# Side-chain swaps in a minibinder for a Methanobrevibacter FMN reductase

The target is the NADPH-dependent FMN reductase of Methanobrevibacter.

Target sequence: MSGLIVYYSYKNHTRMIAEKISEITGFDLCEIKTVDDYTDDYDALVDETVDNLKSQTKPELQPLDKDISGYDTIVVGSPVWWYTIAPPIRTFLSSNDFTGKTVIPFVTHAGWPRSAIKEASRVAEANGANVENPMEIQFTTDYDADELVTSGDDIKSWINSL

Starting binder: QSYREMSPESKKIAKSILKDFEKSEDSIESTLEMIERFEANGFTSSAIASVPRSNGKDPLSDVPSYDQ

This is the structural model for those sequences.
Amino acid sequence: MSGLIVYYSYKNHTRMIAEKISEITGFDLCEIKTVDDYTDDYDALVDETVDNLKSQTKPELQPLDKDISGYDTIVVGSPVWWYTIAPPIRTFLSSNDFTGKTVIPFVTHAGWPRSAIKEASRVAEANGANVENPMEIQFTTDYDADELVTSGDDIKSWINSL
Amino acid sequence: QSYREMSPESKKIAKSILKDFEKSEDSIESTLEMIERFEANGFTSSAIASVPRSNGKDPLSDVPSYDQ
Repeated sequence: MSGLIVYYSYKNHTRMIAEKISEITGFDLCEIKTVDDYTDDYDALVDETVDNLKSQTKPELQPLDKDISGYDTIVVGSPVWWYTIAPPIRTFLSSNDFTGKTVIPFVTHAGWPRSAIKEASRVAEANGANVENPMEIQFTTDYDADELVTSGDDIKSWINSL
Repeated sequence: QSYREMSPESKKIAKSILKDFEKSEDSIESTLEMIERFEANGFTSSAIASVPRSNGKDPLSDVPSYDQ
């Protein structure tokens, strides 16, 4: 009924899906932004994200634009980084109490999501969530095209089931 | 540093580590083990990311890479 879409997007794939969910459902959007931006230098980003994984870093987030307490359903979106959820989503899921709420995780990936959706679900459940309808959404490896492999009909059907 | 600049022996080691990772269980622990094996063989994080992978298995989705 009342829903909020909380997501982190480095470039645009996770944002594209969050915006599609909002357009169809009318759920409010809430983009996660970190206090310290990730670099746009690929090699430096690799170094930082490896360190994040090793230390299970929970980066500090800017205050959210929306208060989750006002919503029954929280859709949570992440890109797949190092075959799991991105660190800002780990911060969000581990820092909030989801008791009495439905959490619907989705991840965006290019072909190999591995543990990402299970990790999102696990952390949400550990914090009280009722996890429903987790979804893995695949884009092509042509990053400039921003094209889906997952069919638009499957995405629309998933969104309509929320 | 990058895969292209590695010796033939280093390329063989790098590909072997990734092959084992691709067969491993689907867990964060398997990813960390893969990274540790690379580091034990003297590879930097950038070198790890540069090793060619099957299509769609790059470690950072939605991040343009500079692999030329």

All structures and binding effects here are computed predictions, not measurements.

## Proline at 65

The first variant puts proline in place of the binder's Ser65, a loop residue resting on the target's Tyr42. Predicted binding is weaker. The proline meets the target's Tyr10 and Trp81 instead, the binder shifts, and its Pro59 loses a backbone hydrogen bond to the target's Trp82. Proline's rigid ring may bend the loop unfavorably.

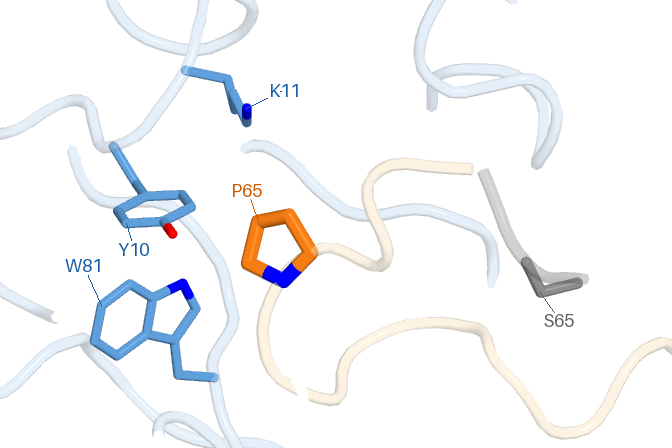
Proline in place of Ser65 near target Tyr10, Lys11 and Trp81, with the old side chain gray, the new one orange and target residues blue. The close-ups each come from a single predicted structure, whose polar contacts are dashed; some don't hold up in repeat predictions, and the text doesn't count them.

## Lysine at 56

Next comes lysine in place of Gly56, a loop residue that only grazes the target's Ala110, Gly111, Trp112 and Thr141. This swap weakens predicted binding. The lysine reaches the target's Thr141, but binder residues 60, 63 and 65 lose packing, so the loop may depend on glycine's flexibility.

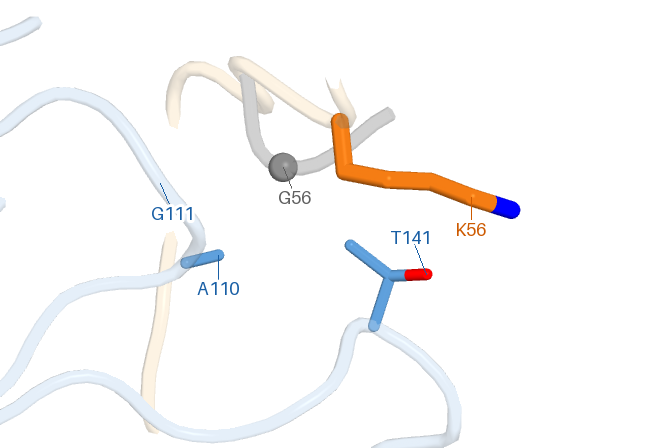
Lysine in place of Gly56, with target Ala110, Gly111 and Thr141.

## Leucine at 21, glutamine at 59, alanine at 65

This variant has leucine in place of Phe21, glutamine in place of Pro59 and alanine in place of Ser65. On the target, Phe21 lies against Tyr83, Trp112 and Arg114, Pro59 against Trp82, and Ser65 against Tyr42.

Predicted binding is much weaker. The pose moves, and although Leu21 keeps the same partners, Gln59 and Ala65 make little contact. Losing the hold on the target's Trp82 is one plausible cause.

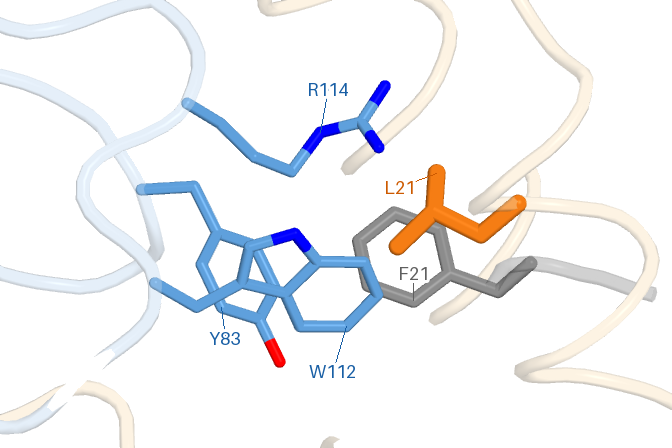
Leucine in place of Phe21, with target Tyr83, Trp112 and Arg114.

## Tryptophan at 60

The binder's loop receives tryptophan in place of Leu60, which nestles among the target's Leu45, Val46, Thr49 and Trp81. The result is weaker predicted binding. Tryptophan keeps those partners and adds the target's Tyr42 and Tyr143, but the neighboring binder residue Ser61 loses a hydrogen bond to the target's Val80. The bulky ring probably displaces the loop.

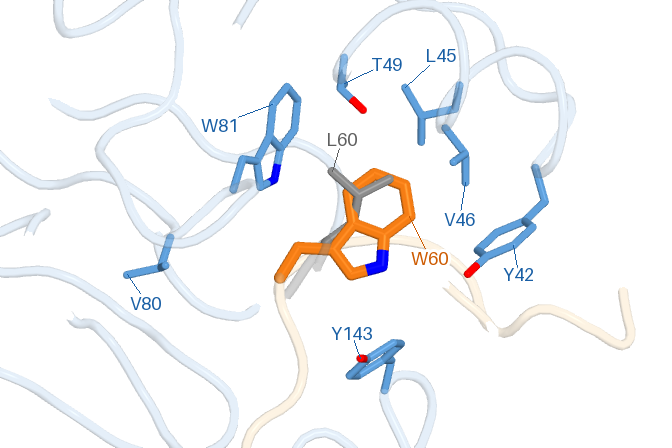
Tryptophan in place of Leu60, among target Tyr42, Leu45, Val46, Thr49, Val80, Trp81 and Tyr143.

## Glutamate at 26, phenylalanine at 32, valine at 61

Here glutamate goes in place of Asp26, phenylalanine in place of Leu32 and valine in place of Ser61. Asp26 forms salt bridges with the target's Arg114 and Lys118, Leu32 touches its Leu53 and Lys54, and Ser61 hydrogen-bonds to its backbone at Val80 and Thr108.

Predicted binding falls sharply, and the binder repositions. Glu26 loses the Arg114 salt bridge, Phe32 trades Lys54 for Gln56, and Val61 moves to the target's Ala110 and Gly111. Valine's lack of a hydroxyl may matter, though the swaps cannot be separated.

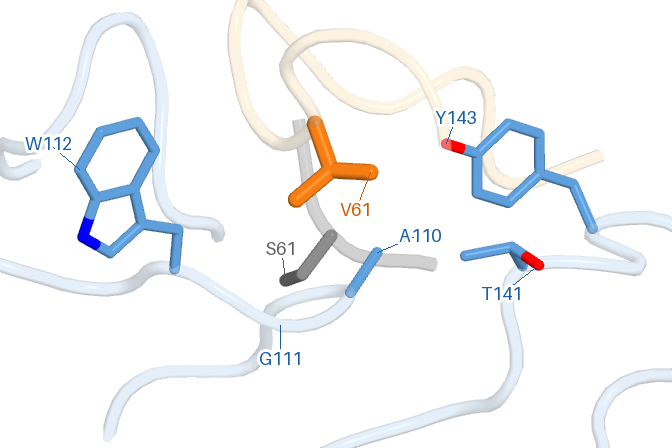
Valine in place of Ser61, with target Ala110, Gly111, Trp112, Thr141 and Tyr143.

## Glutamine at 28, histidine at 45, phenylalanine at 59

The swaps are glutamine in place of Ile28, histidine in place of Ser45 and phenylalanine in place of Pro59. On the target, Ile28 contacts Thr84 and Glu119, Ser45 contacts Asp47 and Val50, and Pro59 holds Trp82.

Together they weaken predicted binding. In a shifted pose, His45 hydrogen-bonds to the target's Asp47, but Gln28 touches only its Leu53 and Phe59 finds no stable partner. The losses apparently outweigh the new bond.

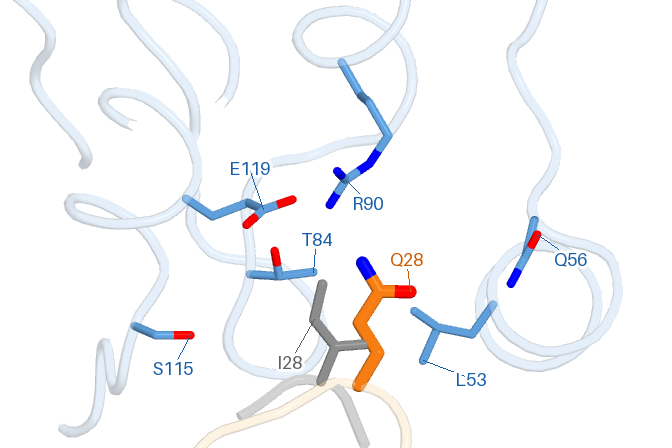
Glutamine in place of Ile28, with target Leu53, Gln56, Thr84, Arg90, Ser115 and Glu119.

## Proline at 62

This variant carries proline in place of Asp62, which hydrogen-bonds to the target's backbone at Lys11, Asn12 and His13. Predicted binding is far weaker. The pose changes, leaving the proline against the target's Tyr83. A carboxylate suits a run of backbone NH groups, and proline has no equivalent, so the loop likely loses an anchor.

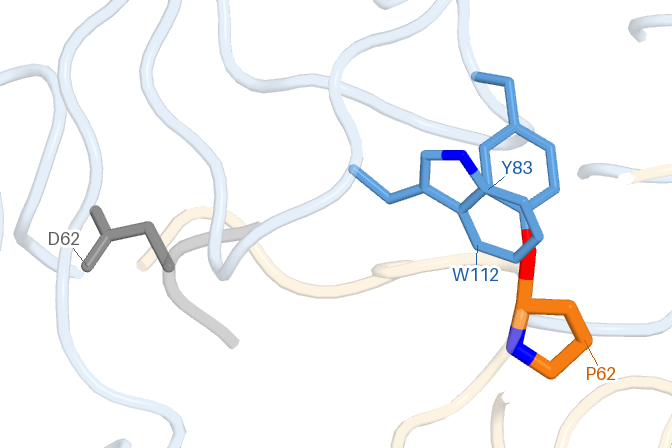
Proline in place of Asp62, with target Tyr83 and Trp112.

## Glutamine at 22, glutamine at 34, alanine at 60

Glutamine goes in place of both Glu22 and Met34, and alanine in place of Leu60. Glu22 touches the target's Trp112, Met34 skims its Trp82 and Tyr83, and Leu60 fills the patch beside its Trp81.

A large drop in predicted binding follows. The glutamines keep broadly similar contacts, but Ala60 leaves the patch and the binder shifts. Alanine is probably too small, although it is not tested alone.

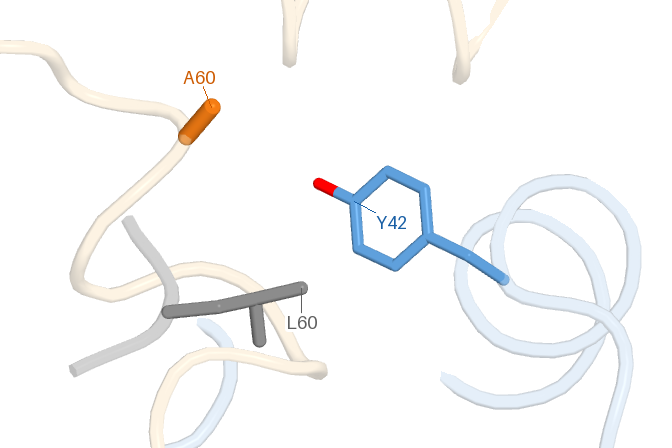
Alanine in place of Leu60, with target Tyr42.

## Isoleucine at 57

The swap is isoleucine in place of Lys57, a loop residue that leans on the target's Trp112 and hydrogen-bonds through its backbone to the target's Tyr83. Predicted binding is stronger, and this variant becomes the current lead.

Isoleucine loses that bond but sits against the target's Gly111 and Trp112, while the binder's Arg53 switches its hydrogen bond from the target's Tyr83 to Tyr42. A nonpolar side chain likely suits the tryptophan surface better than a charged one.

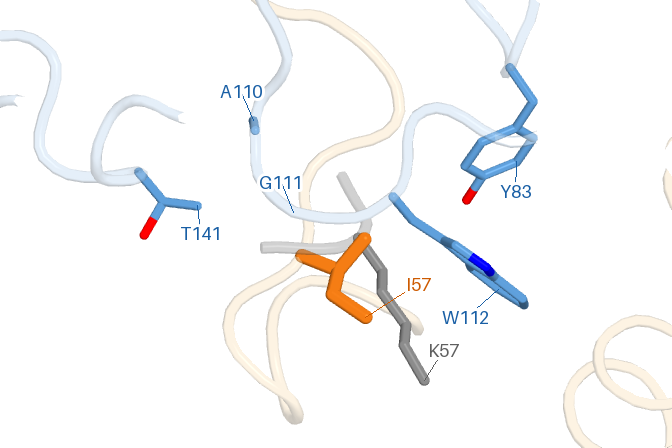
Isoleucine in place of Lys57, with target Tyr83, Ala110, Gly111, Trp112 and Thr141.

## Threonine at 46, lysine at 57, proline at 66

The current lead now takes threonine in place of Ser46, lysine in place of Ile57 and proline in place of Tyr66. Ser46 brushes the target's Asp43, Val46 and Asp47, Ile57 meets its Gly111 and Trp112, and Tyr66 rests on its Tyr42.

Predicted binding weakens. Thr46 contacts the target's Asp43 and Pro66 adds its Tyr143, but Lys57 and Arg53 revert to their earlier contacts. Undoing the previous gain may be explanation enough.

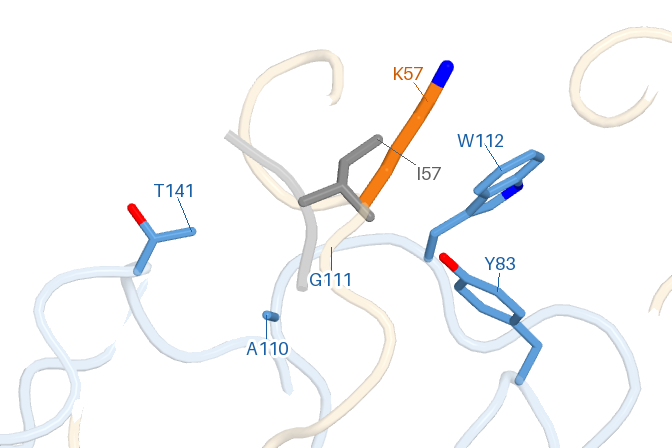
Lysine in place of Ile57, with target Tyr83, Ala110, Gly111, Trp112 and Thr141.

## Methionine at 21, leucine at 35, alanine at 53

This variant combines methionine in place of Phe21, leucine in place of Ile35 and alanine in place of Arg53. Phe21 touches the target's Tyr83, Trp112 and Arg114, Ile35 its Trp82, and Arg53 its Tyr42.

Predicted binding is much weaker than the current lead's. Leu35 stays on Trp82, but Met21 loses Trp112 and Ala53 loses Tyr42. Either the missing aromatic ring or the missing hydrogen bond could contribute.

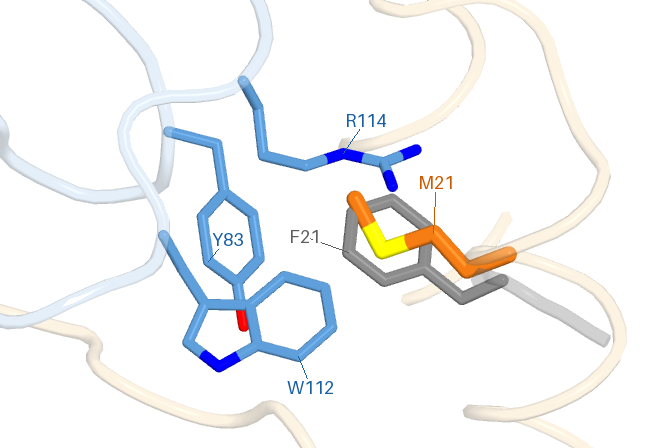
Methionine in place of Phe21, with target Tyr83, Trp112 and Arg114.

## Leucine at 22, tryptophan at 53, valine at 57

Next are leucine in place of Glu22, tryptophan in place of Arg53 and valine in place of Ile57. Glu22 and Ile57 both touch the target's Trp112, and Arg53 hydrogen-bonds to its Tyr42.

The combination greatly weakens predicted binding. Leu22 and Val57 remain on Trp112, whereas Trp53 makes no lasting contact. Suspicion again falls on the lost arginine, without proof.

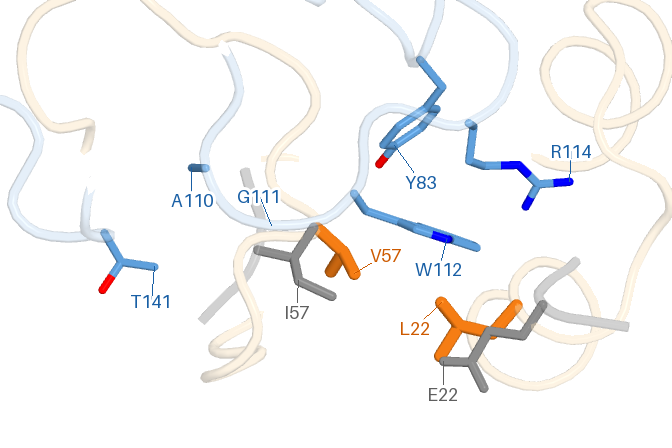
Valine in place of Ile57 and leucine in place of Glu22, with target Tyr83, Ala110, Gly111, Trp112, Arg114 and Thr141.

## Asparagine at 46, phenylalanine at 49, isoleucine at 59

Asparagine goes in place of Ser46, phenylalanine in place of Ala49 and isoleucine in place of Pro59. Ser46 lies loosely near the target's Asp43, Ala49 meets its Val46 and Trp82, and Pro59 its Trp82 and Tyr83.

Predicted binding drops steeply. Asn46 gains hydrogen bonds to the target's Asp43 and Asp47, and Phe49 keeps alanine's partners, but Ile59 moves to the target's Ala110 and Thr141. The larger side chains may compete for room around Trp82.

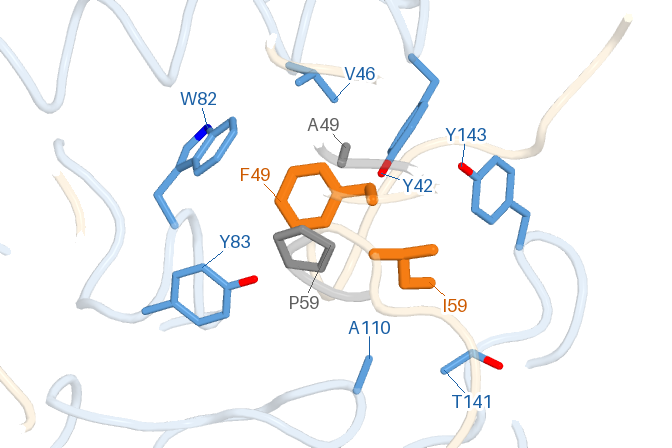
Isoleucine in place of Pro59 and phenylalanine in place of Ala49, with target Tyr42, Val46, Trp82, Tyr83, Ala110, Thr141 and Tyr143.

## Aspartate at 5, leucine at 52, proline at 66

This variant has aspartate in place of Glu5, leucine in place of Pro52 and proline in place of Tyr66. Glu5 has no regular target partner, Pro52 hardly reaches the target's Tyr83, and Tyr66 lies on its Tyr42.

Predicted binding is stronger, so all three swaps enter the current lead. Asp5 remains unengaged and Pro66 keeps Tyr42, while Leu52 settles against the target's Trp82 and Tyr83. Leucine offers nonpolar surface and generally suits a helix better than proline, making it a plausible contributor, though no variant isolates it.

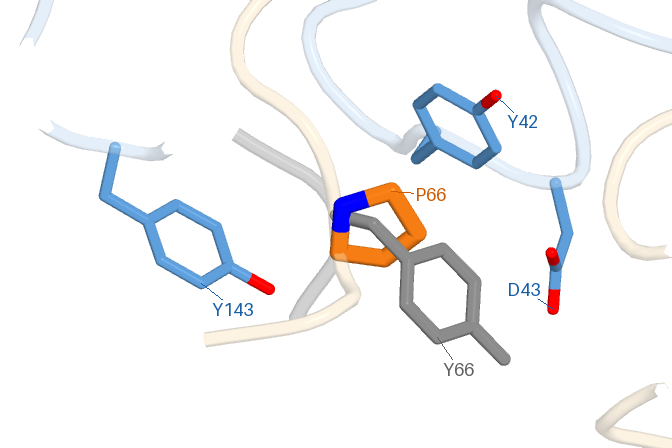
Proline in place of Tyr66, with target Tyr42, Asp43 and Tyr143.

## Methionine at 48, isoleucine at 59, threonine at 60

The swaps are methionine in place of Ile48, isoleucine in place of Pro59 and threonine in place of Leu60. Ile48 and Pro59 both contact the target's Trp82, and Leu60 spans its Leu45, Val46, Thr49 and Trp81.

Predicted binding comes out far weaker. Met48 and Ile59 stay on Trp82, but Thr60 retains only Trp81. A short polar side chain probably underfills this largely nonpolar patch.

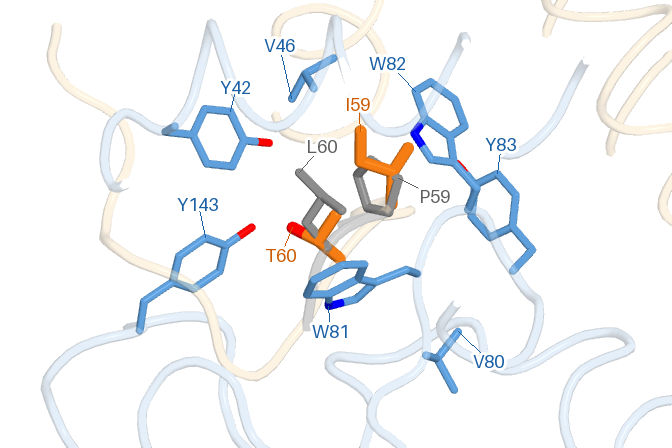
Threonine in place of Leu60 and isoleucine in place of Pro59, with target Tyr42, Val46, Val80, Trp81, Trp82, Tyr83 and Tyr143.

## Proline at 52, lysine at 57, tyrosine at 66

Starting residues return, with proline in place of Leu52, lysine in place of Ile57 and tyrosine in place of Pro66. Leu52 touches the target's Trp82 and Tyr83, Ile57 its Trp112 and, by a regained backbone bond, Tyr83, and Pro66 its Tyr42.

Predicted binding is much weaker. Positions 57 and 66 keep their partners, but Pro52 disengages. Only Asp5 distinguishes this variant from the start, suggesting that it contributes little alone.

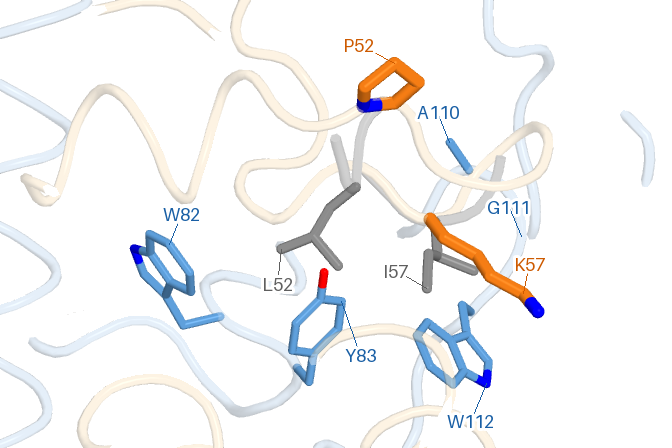
Lysine in place of Ile57 and proline in place of Leu52, with target Trp82, Tyr83, Ala110, Gly111 and Trp112.

## Phenylalanine at 57

This variant puts phenylalanine in place of Ile57, which rests on the target's Trp112 and bonds to its Tyr83. Predicted binding is essentially unchanged, and the current lead keeps isoleucine. Phenylalanine makes the same contacts, so the position seems to tolerate either nonpolar shape.

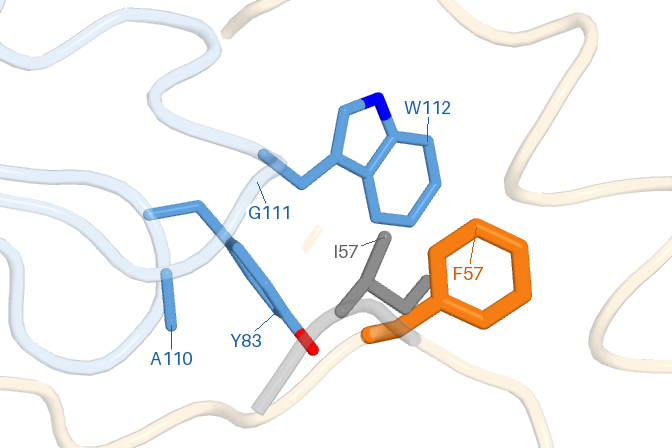
Phenylalanine in place of Ile57, with target Tyr83, Ala110, Gly111 and Trp112.

## The resulting design

The best design carries Asp5, Leu52, Ile57 and Pro66, and its predicted binding is far stronger than the starting binder's.

Final binder: QSYRDMSPESKKIAKSILKDFEKSEDSIESTLEMIERFEANGFTSSAIASVLRSNGIDPLSDVPSPDQ

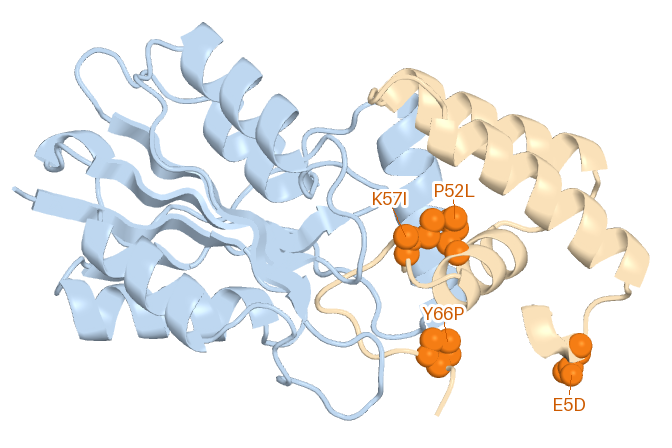
The final complex, with the target pale blue, the binder pale orange and side chains that differ from the start as orange spheres.

## What the predictions favor

Much of the modelled interface runs through the binder's loop from 57 to 66. The predictions favor isoleucine or phenylalanine at 57 against the target's Trp112, a medium-sized leucine at 60 beside its Trp81, and aspartate at 62 against its backbone around Lys11 to His13.

Evidence from combined swaps is less certain. It supports the binder's Leu52 and Pro59 on the target's Trp82 and Tyr83, the hydroxyl of Ser61 near the target's Val80, and the aromatic Phe21 against the target's Trp112. It also supports the binder's acidic Asp26 and long, polar Arg53, facing the target's Arg114 and Tyr42 respectively.

The predictions disfavor lysine at binder positions 56 and 57, proline at 62 and 65, and either a bulky ring or, less certainly, a short side chain at 60. Extra contacts seem to help little when they cost this loop its hydrogen bonds.